# Reading an Antibody Interface on the Toxin CcdB, One Variant at a Time

The target is CcdB from Enterovirga rhinocerotis, a member of a bacterial toxin family best known for poisoning DNA gyrase. The binder is an antibody Fv, a heavy chain (H:) paired with a light chain (L:).

Target, CcdB: MRQFSVCRLKGRSGTLSGRLVVVLQHDLLSDLRTRIVAPLLSLTEADAIGRIAPEVAFGGRRYRLCLYELMTIDISSLSEPSGTVDVHDAVMRGIDQIFAGV

Starting binder: VH: QVQLQQPGAEVVKPGASVRLSCKASGYTFTKYYMNWVKQRPGQGLEWIGNIDPSDGDTNHNEKFKSKATLTADTSSSTAYMQLSSLTSDDSAVYYCARSNWYELAFQYWGQGTTLTVSS VL: DVQMTQSPASLSVSVGETVTITCRASENIDDDLAWYQQKQGKSPQLLVYAASILHAGVPSRFSGSGSGTQYSLKINSLQSEDFGSYYCQHYSYDGSTFGSGTKLEIK

Modelled complex:
Amino acid sequence: MRQFSVCRLKGRSGTLSGRLVVVLQHDLLSDLRTRIVAPLLSLTEADAIGRIAPEVAFGGRRYRLCLYELMTIDISSLSEPSGTVDVHDAVMRGIDQIFAGV
Amino acid sequence: QVQLQQPGAEVVKPGASVRLSCKASGYTFTKYYMNWVKQRPGQGLEWIGNIDPSDGDTNHNEKFKSKATLTADTSSSTAYMQLSSLTSDDSAVYYCARSNWYELAFQYWGQGTTLTVSS
Amino acid sequence: DVQMTQSPASLSVSVGETVTITCRASENIDDDLAWYQQKQGKSPQLLVYAASILHAGVPSRFSGSGSGTQYSLKINSLQSEDFGSYYCQHYSYDGSTFGSGTKLEIK
């Protein structure tokens, strides 16, 4: 499961079950049984939060990648990936804002 | 080339059980949910439930939870729905339909099986 | 559970007219809405998904719109092959609800 893969959360993941997520964890950590992910929410759900929810295109729709909702998910609770998104710089900027206040 | 093949008709007696089949081809069976939909004559569409063939996980419309059992056989790429304790209310057309994994709308439908419950 | 209220239940219209069918969800469904056409004796066919995205091969006279709880399907310049039943659907990984349907009949 590669960094920036798009997956779906399987049915035991709480309030975000069935949501699309992006794997944020670097591939060097692939031996871990868990992945750090952030959800993709529709633009109508998550509309206003600048760098911590950057806009991402996937599958003909536009989403907000909600970096303020990071989750650690067991890999067995992620679907097979279906492509990747090119979000490295947007993710780093959002993470900097969340953790460092810049 | 995605195809969902269903038998055209089944006739069964009240009180019996029946297992309806949906044979998938033209795609990787384990990557997509399979859904089941009921339609009585002259009536609308009613979602019964779905199955994730990769792990056998199912979700049901609460109305059908005791009526319908959903299974999948990955070796034959076939989804099954067993309907139990059949009554005349179970007489309907039953469709299988595949969701796209990322948009979940029902893009591909079987032709439907007409189930007749008659004494 | 999400409830879908579809209207009207039926329409009697002529070829060339413009038709609008509406669906209201009982709660925000975030554009997870599809429209299906079903001709007599046939399986439903997907017209629109994600509220506004036309499925491949669907004529451009069909369009979907709306957001939140209010959604519409519009058919411009109705053709003879467009008569049949139409259903909206809220979809999710663990559930789905269809509207009650709209029968579109020739006047």

Structures and binding outcomes alike are computed: they are plausible guesses from a structure prediction model, and nothing here has been measured. Antibody residues are numbered sequentially along each chain, not by an antibody scheme. Residues with a prefix belong to the binder; those called "target" belong to CcdB.

## The site

The target surface under the antibody is rich in positive charge. Target Arg8 and Arg61 lie in strands, and target Lys10 in a loop. Between them sit a greasy patch, target Leu20 and Phe58, and small loop residues such as target Gly11, Ser17, Gly59, Gly60 and Ser82.

In the starting model, the heavy chain's third loop (CDR-H3) covers the centre. H:Trp101 and H:Tyr102 pack there, H:Leu104 rests on target Arg8, and H:Glu103 forms a salt bridge with target Arg61. In CDR-H2, H:Asp52 and H:Asp55 pair with target Lys10. On the light chain, L:Asp32 and L:Tyr91 both bond to target Arg61, while L:Tyr93 covers target Gly11, Ser17 and Gly18.

Each variant below is built on the running best, which at first is the starting binder. Try to answer each question before reading on.

## H:Tyr33→Trp / L:Tyr93→Met

H:Tyr33, in CDR-H1, makes only marginal contact with target Arg8. L:Tyr93, in CDR-L3, packs on target Gly11, Ser17 and Gly18. One mutation enlarges an aromatic ring; the other replaces a ring with a flexible, greasy chain.

Explain whether the H:Tyr33→Trp / L:Tyr93→Met variant gains or loses affinity for the target compared with the running best.

Result: It is predicted to lose affinity, by a wide margin, and the starting binder remains the running best. The model settles on no reliable placement for either new side chain, so there are no new contacts to interpret. Losing the Tyr93 ring over the small loop residues may contribute, but the two mutations cannot be separated.

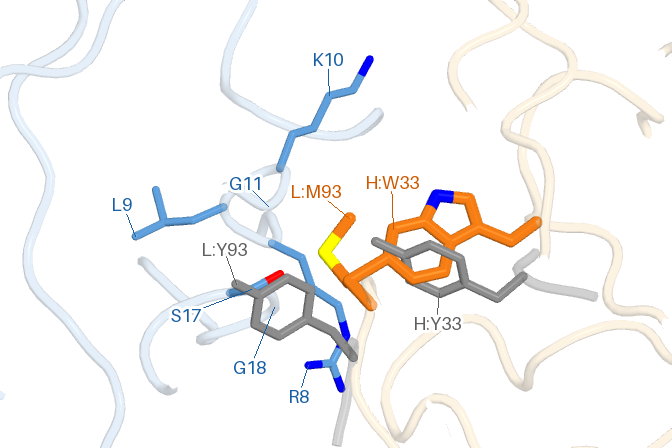
Close-up of L:Tyr93→Met and H:Tyr33→Trp, with old side chains gray, new ones orange, and target Arg8, Leu9, Lys10, Gly11, Ser17 and Gly18 blue. Dashes in these pictures mark polar contacts in a single prediction; only those that persist from model to model count as bonds in the text.

## H:Tyr102→Pro / L:Asp30→Thr

H:Tyr102, in CDR-H3, packs on target Leu20, Phe58 and Gly59. L:Asp30, in CDR-L1, lies close to target Glu45, a residue of the same negative charge.

Which direction does the affinity for the target move with H:Tyr102→Pro / L:Asp30→Thr?

Result: Upward, according to the prediction, and both mutations are carried forward. H:Pro102 still packs on target Leu20 and Phe58, and its backbone now hydrogen-bonds to target Arg8, a bond that the backbone of H:Trp101 gives up. L:Thr30 packs on target Glu45 and makes a backbone hydrogen bond to target Arg61. L:Tyr93 loses its contact with target Gly11. Removing a negative charge beside target Glu45 probably relieves repulsion, though the share owed to each mutation is unknown.

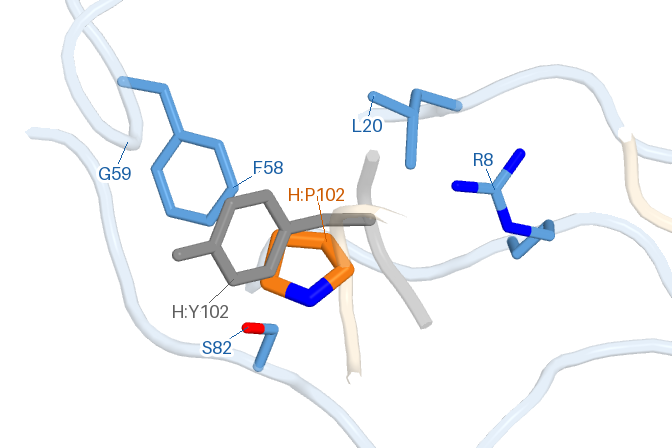
Close-up of H:Tyr102→Pro, with target Arg8, Leu20, Phe58, Gly59 and Ser82.

## H:Leu104→Pro / L:Tyr93→Phe

H:Leu104, in CDR-H3, packs on target Arg8. L:Tyr93 now covers target Ser17 and Gly18. The light-chain mutation removes only a hydroxyl and keeps the ring.

Does the H:Leu104→Pro / L:Tyr93→Phe variant hold on to the target more tightly?

Result: Seemingly not; its grip is predicted to loosen, and neither mutation is kept. Neither new residue has a dependable modelled position. Proline is a smaller, stiffer residue than leucine and may fill the space over target Arg8 less well, but the loss of the tyrosine hydroxyl could matter as much.

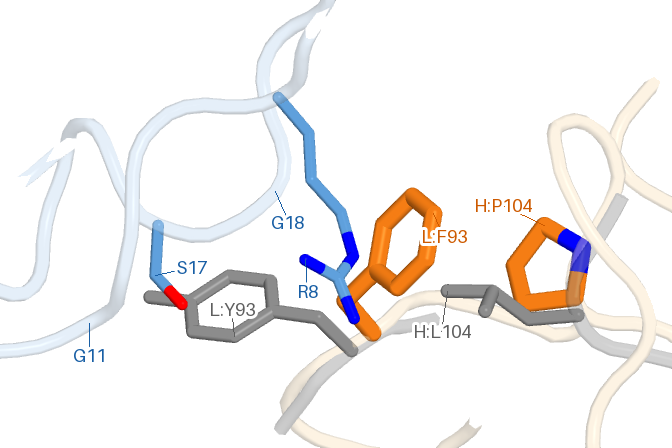
Close-up of L:Tyr93→Phe and H:Leu104→Pro, with target Arg8, Gly11, Ser17 and Gly18.

## H:Trp101→Tyr / H:Pro102→Phe

These neighbours sit in CDR-H3. H:Trp101 packs on target Arg8 and Ser82. H:Pro102 packs on target Leu20 and Phe58 and holds target Arg8 through its backbone.

State how the H:Trp101→Tyr / H:Pro102→Phe substitution alters the interaction between the binder and the target.

Result: The interaction is predicted to be greatly enhanced, and both mutations join the running best. H:Phe102 keeps its predecessor's contacts and adds target Gly59, Tyr63 and Ser82. H:Tyr101 shifts to target Ser79 and Glu80 and gains a backbone hydrogen bond to target Arg8. Elsewhere, L:Tyr91 regains its hydrogen bond to target Arg61. A plausible reason is that a large, greasy aromatic ring suits the patch around target Leu20 and Phe58 better than proline does; H:Tyr101 may contribute too.

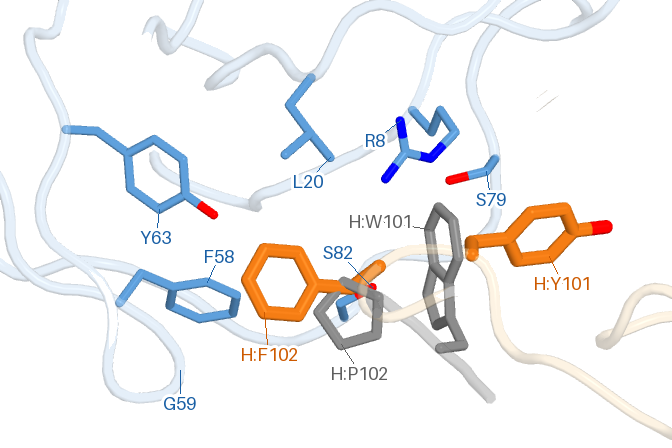
Close-up of H:Trp101→Tyr and H:Pro102→Phe, with target Arg8, Leu20, Phe58, Gly59, Tyr63, Ser79 and Ser82.

## H:Asp57→Thr / H:Phe106→Pro

H:Asp57, in CDR-H2, packs on target Gly11. H:Phe106, near the end of CDR-H3, has no lasting contact with the target.

Does H:Asp57→Thr / H:Phe106→Pro hurt the binder's binding?

Result: No, it is predicted to help, and both mutations are carried forward. Yet the contacts at the mutated positions hardly change: H:Thr57 still packs on target Gly11, and H:Pro106 still touches nothing steadily. The modelled gains lie elsewhere, with H:Tyr33 now packing on target Arg8 and L:Thr30 on target Ser42. The contacts do not explain how these mutations would bring that about.

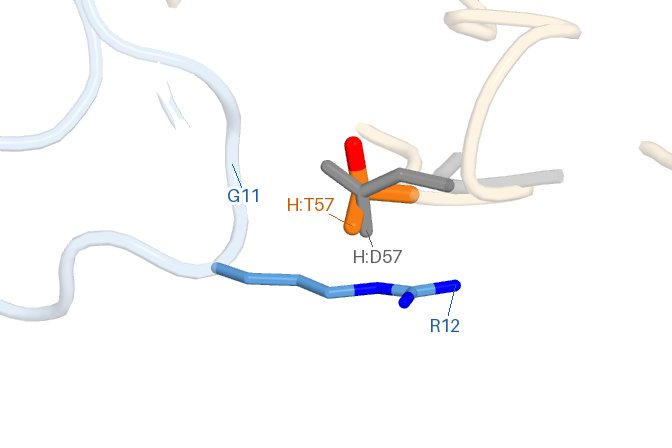
Close-up of H:Asp57→Thr, with target Gly11 and Arg12.

## H:Tyr101→Phe / L:Ala50→Thr

H:Tyr101 packs on target Ser79 and Glu80, and its backbone bonds to target Arg8. L:Ala50, in CDR-L2, only grazes target Arg61.

Classify the H:Tyr101→Phe / L:Ala50→Thr variant as affinity-enhancing, affinity-reducing, or neutral toward the target.

Result: Affinity-reducing, and strongly so by prediction; the running best is unchanged. H:Phe101 keeps the backbone bond and target Ser79 but loses target Glu80. L:Thr50 actually gains a hydrogen bond to target Arg61, and H:Asp52 a salt bridge with target Lys10, while H:Tyr33 and L:Thr30 lose their packing. The contact changes are mixed and do not account for so large a drop.

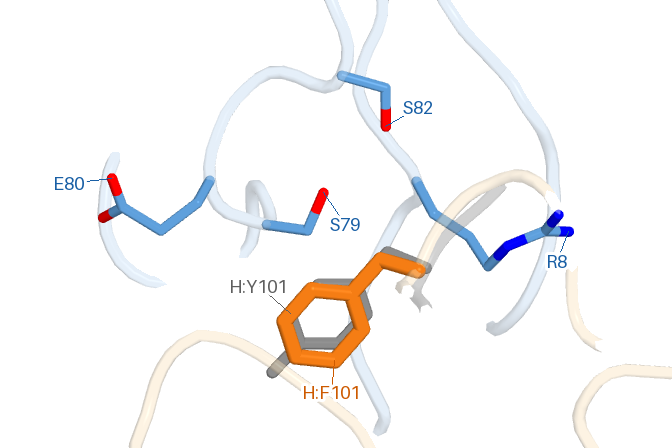
Close-up of H:Tyr101→Phe, with target Arg8, Ser79, Glu80 and Ser82.

## H:Asp52→Thr / L:Tyr93→Arg

H:Asp52, in CDR-H2, lies at the edge of contact with target Lys10. L:Tyr93 packs on target Ser17 and Gly18.

Explain whether the H:Asp52→Thr / L:Tyr93→Arg variant gains or loses affinity for the target compared with the running best.

Result: It loses a great deal of affinity in the prediction, and neither mutation is kept. No trustworthy pose emerges for either residue. Together the mutations remove a negative charge and add a positive one against a site already rich in arginine and lysine, so unfavorable charge is a likely contributor.

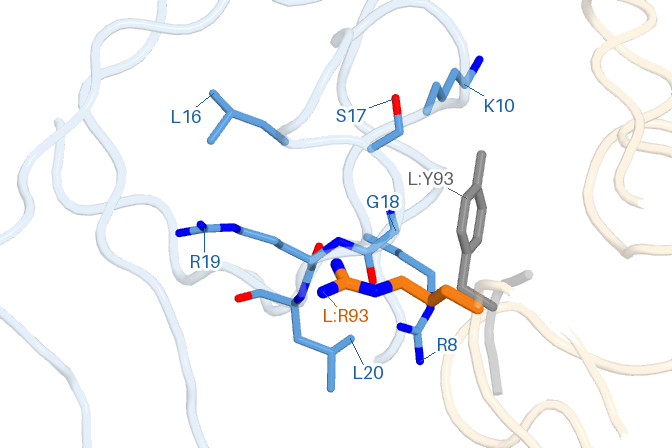
Close-up of L:Tyr93→Arg, the variant laid onto the earlier design's pose, with target Arg8, Lys10, Leu16, Ser17, Gly18, Arg19 and Leu20.

## H:Tyr33→Asp / L:Asp32→Glu

H:Tyr33 packs on target Arg8. L:Asp32, in CDR-L1, forms a salt bridge with target Arg61. On charge alone, both mutations look reasonable: one places an acid near an arginine, the other swaps acid for acid.

Which direction does the affinity for the target move with H:Tyr33→Asp / L:Asp32→Glu?

Result: Sharply downward, as modelled, so the running best stands. Neither new side chain is placed with confidence. Negative charge is evidently not sufficient here; the lost tyrosine ring, the longer glutamate, or both may be to blame.

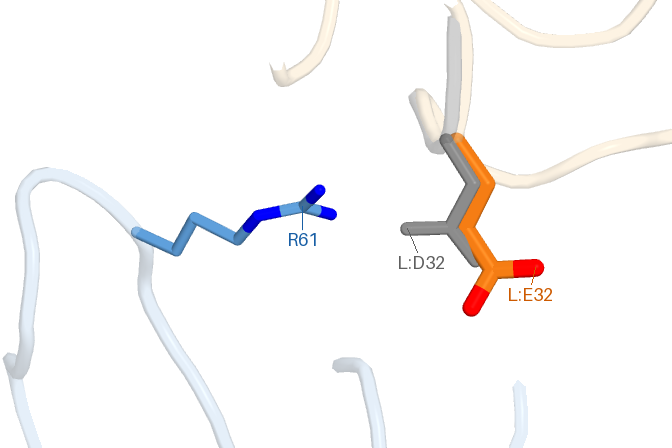
Close-up of L:Asp32→Glu, the variant laid onto the earlier design's pose, with target Arg61.

## H:Leu104→Asp / L:Asn28→Leu

H:Leu104 packs on target Arg8. L:Asn28, in CDR-L1, has a slight contact with target Thr44.

Does the H:Leu104→Asp / L:Asn28→Leu variant hold on to the target more tightly?

Result: Seemingly not; its grip is expected to loosen severely, and both mutations are dropped. The model gives no firm position for either. Aspartate could in principle attract target Arg8, but it is smaller and far more polar than leucine, so lost greasy packing is a reasonable suspicion.

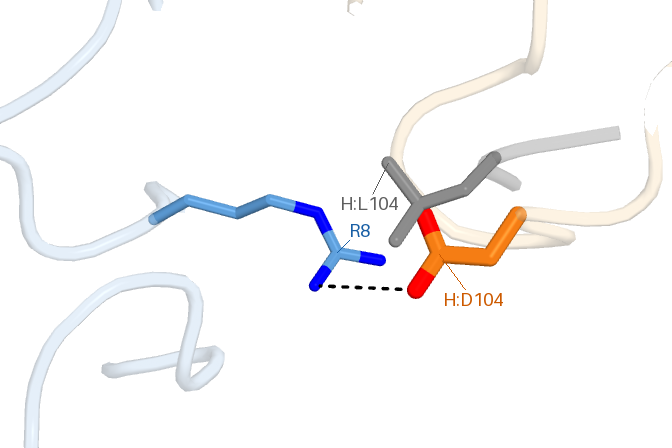
Close-up of H:Leu104→Asp, with target Arg8.

## L:Ala50→Met / L:Tyr91→Glu

L:Ala50 still only grazes target Arg61. L:Tyr91, in CDR-L3, hydrogen-bonds to the same arginine.

State how the L:Ala50→Met / L:Tyr91→Glu substitution alters the interaction between the binder and the target.

Result: The interaction is predicted to be greatly diminished, and the running best holds. L:Met50 packs on target Arg61, but L:Glu91 makes no steady contact despite its opposite charge. H:Glu103 also loses its salt bridge with target Arg61, and H:Tyr33 and H:Thr57 lose their packing. The bulkier L:Met50 may disturb the crowded surroundings of target Arg61, though L:Glu91 could equally be responsible.

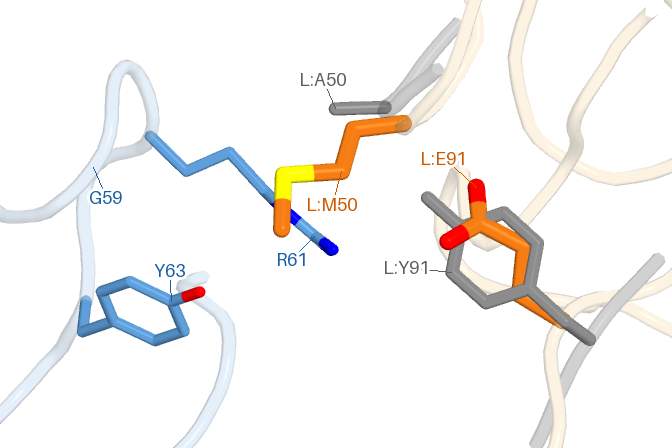
Close-up of L:Ala50→Met and L:Tyr91→Glu, with target Gly59, Arg61 and Tyr63.

## H:Glu103→Gln / L:Ile53→His

H:Glu103, in CDR-H3, forms a salt bridge with target Arg61. L:Ile53, in CDR-L2, packs on target Gly60.

Does H:Glu103→Gln / L:Ile53→His hurt the binder's binding?

Result: Yes, it is predicted to hurt binding badly, and neither mutation is kept. H:Gln103 has no steady contact, and L:Tyr91 loses its bond to target Arg61. L:His53 still packs on target Gly60 and adds a side-chain hydrogen bond to its backbone. The likeliest cause is the missing charge at H:103, since glutamine cannot form a salt bridge.

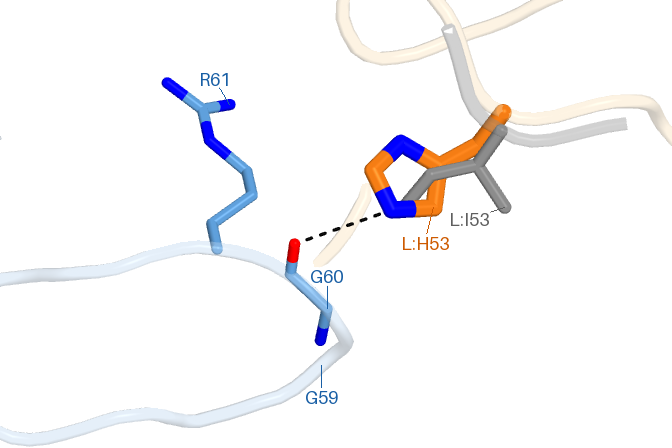
Close-up of L:Ile53→His, with target Gly59, Gly60 and Arg61.

## H:Thr57→Asp / H:Phe102→Tyr

H:Thr57 packs on target Gly11. H:Phe102 packs on target Leu20, Phe58, Gly59, Tyr63 and Ser82, with a backbone bond to target Arg8. Both mutations restore residues of the starting binder.

Classify the H:Thr57→Asp / H:Phe102→Tyr variant as affinity-enhancing, affinity-reducing, or neutral toward the target.

Result: Affinity-reducing, by a large predicted margin; the running best keeps Thr and Phe. H:Tyr102 retains most contacts but loses target Tyr63. H:Asp57 merely brushes target Lys10, while H:Asp52 and H:Asp55 gain salt bridges with it. In exchange, H:Lys31 loses its salt bridge with target Glu80, and H:Tyr33 its packing on target Arg8. The added hydroxyl may sit poorly in a greasy patch, but the mutations are not separated.

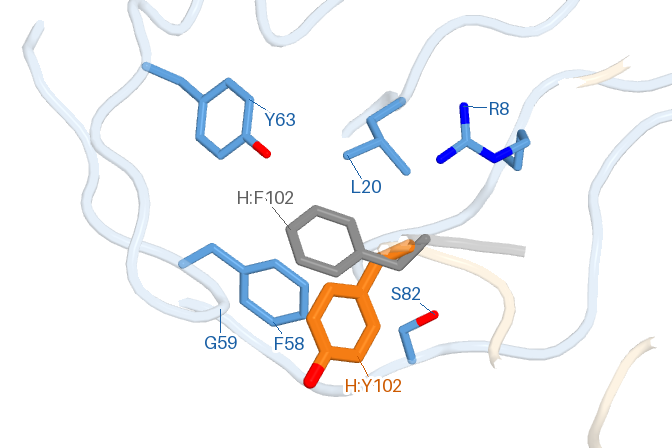
Close-up of H:Phe102→Tyr, with target Arg8, Leu20, Phe58, Gly59, Tyr63 and Ser82.

## H:Asp52→Ser / L:Asp32→Ala

H:Asp52 again sits at the margin of target Lys10, and L:Asp32 holds target Arg61 by a salt bridge. Both mutations remove a negative charge.

Explain whether the H:Asp52→Ser / L:Asp32→Ala variant gains or loses affinity for the target compared with the running best.

Result: It loses affinity heavily in the prediction, and both aspartates stay. The new residues have no reliable pose. Alanine cannot form the salt bridge to target Arg61, which probably accounts for part of the loss.

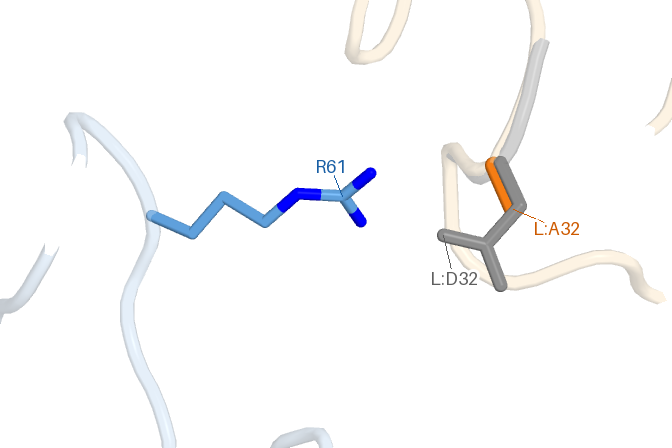
Close-up of L:Asp32→Ala, the variant laid onto the earlier design's pose, with target Arg61.

## H:Tyr101→Phe / L:Thr30→Arg

H:Tyr101 packs on target Ser79 and Glu80 and bonds to target Arg8 through its backbone. L:Thr30 packs on target Ser42, with a backbone bond to target Arg61.

Which direction does the affinity for the target move with H:Tyr101→Phe / L:Thr30→Arg?

Result: Downward, by prediction, and the running best is unchanged. H:Phe101 keeps all its predecessor's contacts. L:Arg30 gains a salt bridge with target Glu45 and retains the backbone bond, but leaves target Ser42. H:Asp52 and H:Asp55 pair with target Lys10, while H:Lys31, H:Tyr33 and H:Thr57 lose contacts. New salt bridges evidently do not guarantee a better prediction, and the contacts do not single out a cause.

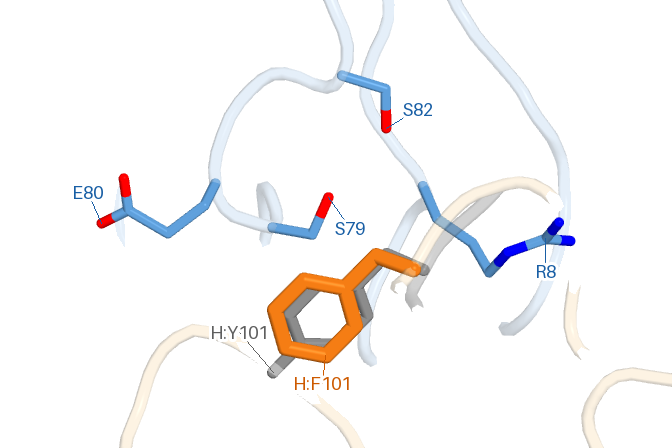
Close-up of H:Tyr101→Phe, with target Arg8, Ser79, Glu80 and Ser82.

## H:Glu103→Arg / L:Ala50→Leu

H:Glu103 forms its salt bridge with target Arg61, which L:Ala50 lightly touches. One mutation reverses a charge; the other adds bulk.

Does the H:Glu103→Arg / L:Ala50→Leu variant hold on to the target more tightly?

Result: Seemingly not; its grip is predicted to loosen drastically, and neither mutation is kept. No confident placement is available. Arginine facing target Arg61 would be expected to repel it, though the larger L:Leu50 may also interfere.

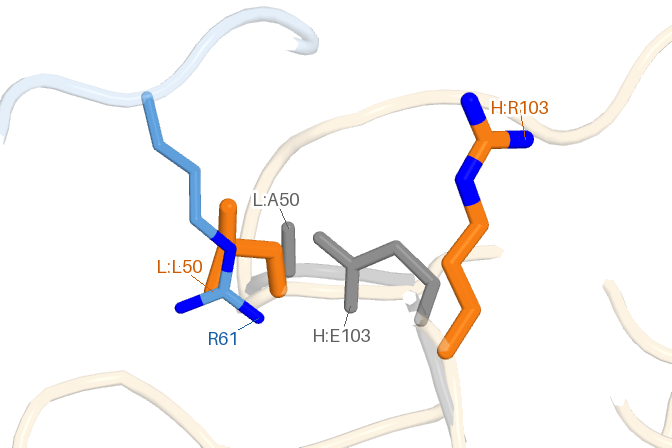
Close-up of H:Glu103→Arg and L:Ala50→Leu, the variant laid onto the earlier design's pose, with target Arg61.

## The best design

The overall best is the variant that introduced H:Asp57→Thr / H:Phe106→Pro. It also carries H:Trp101→Tyr, H:Tyr102→Phe and L:Asp30→Thr, and is predicted to bind far better than the starting binder.

Best binder: VH: QVQLQQPGAEVVKPGASVRLSCKASGYTFTKYYMNWVKQRPGQGLEWIGNIDPSDGTTNHNEKFKSKATLTADTSSSTAYMQLSSLTSDDSAVYYCARSNYFELAPQYWGQGTTLTVSS VL: DVQMTQSPASLSVSVGETVTITCRASENITDDLAWYQQKQGKSPQLLVYAASILHAGVPSRFSGSGSGTQYSLKINSLQSEDFGSYYCQHYSYDGSTFGSGTKLEIK

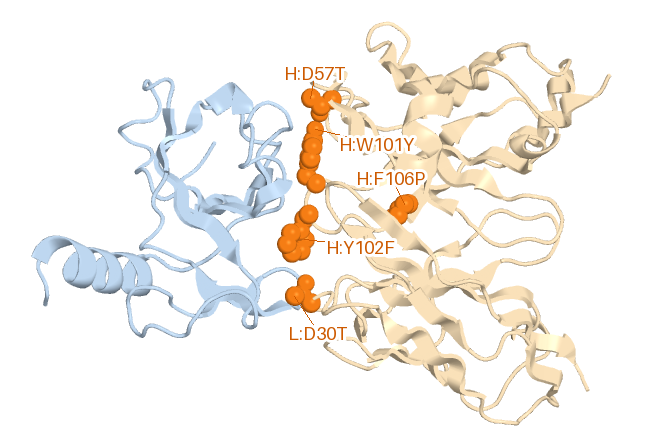
The whole final complex, with the target pale blue, the binder pale orange, and side chains that differ from the start shown as orange spheres.

## What this target wants from a binder

The predictions favor a large, greasy aromatic at H:102, over target Leu20 and Phe58. Phe does better than Pro or Tyr there, though always alongside another mutation. Tyr looks preferable at H:101: Phe falls short with two different partners.

Around target Arg61, the predictions favor acids at H:103 and L:32 and a tyrosine at L:91. Neutral or reversed charge at H:103 fares badly, as do Glu and Ala at L:32. Small Ala at L:50 seems best left alone, since Thr, Met and Leu all accompany large losses.

Tyr is favored at L:93, where Met, Phe and Arg all accompany losses, and at H:33, where Trp and Asp do. Leu at H:104 outperforms Pro and Asp over target Arg8. Asp at H:52 also appears worth keeping, and Thr at L:30 looks better than Asp or Arg. Because every variant pairs two mutations, each of these preferences is an inference rather than an isolated effect.

What to avoid, then, is extra positive charge facing the target's arginines, loss of the acids that hold target Arg61, and the assumption that one more salt bridge or hydrogen bond must improve the whole.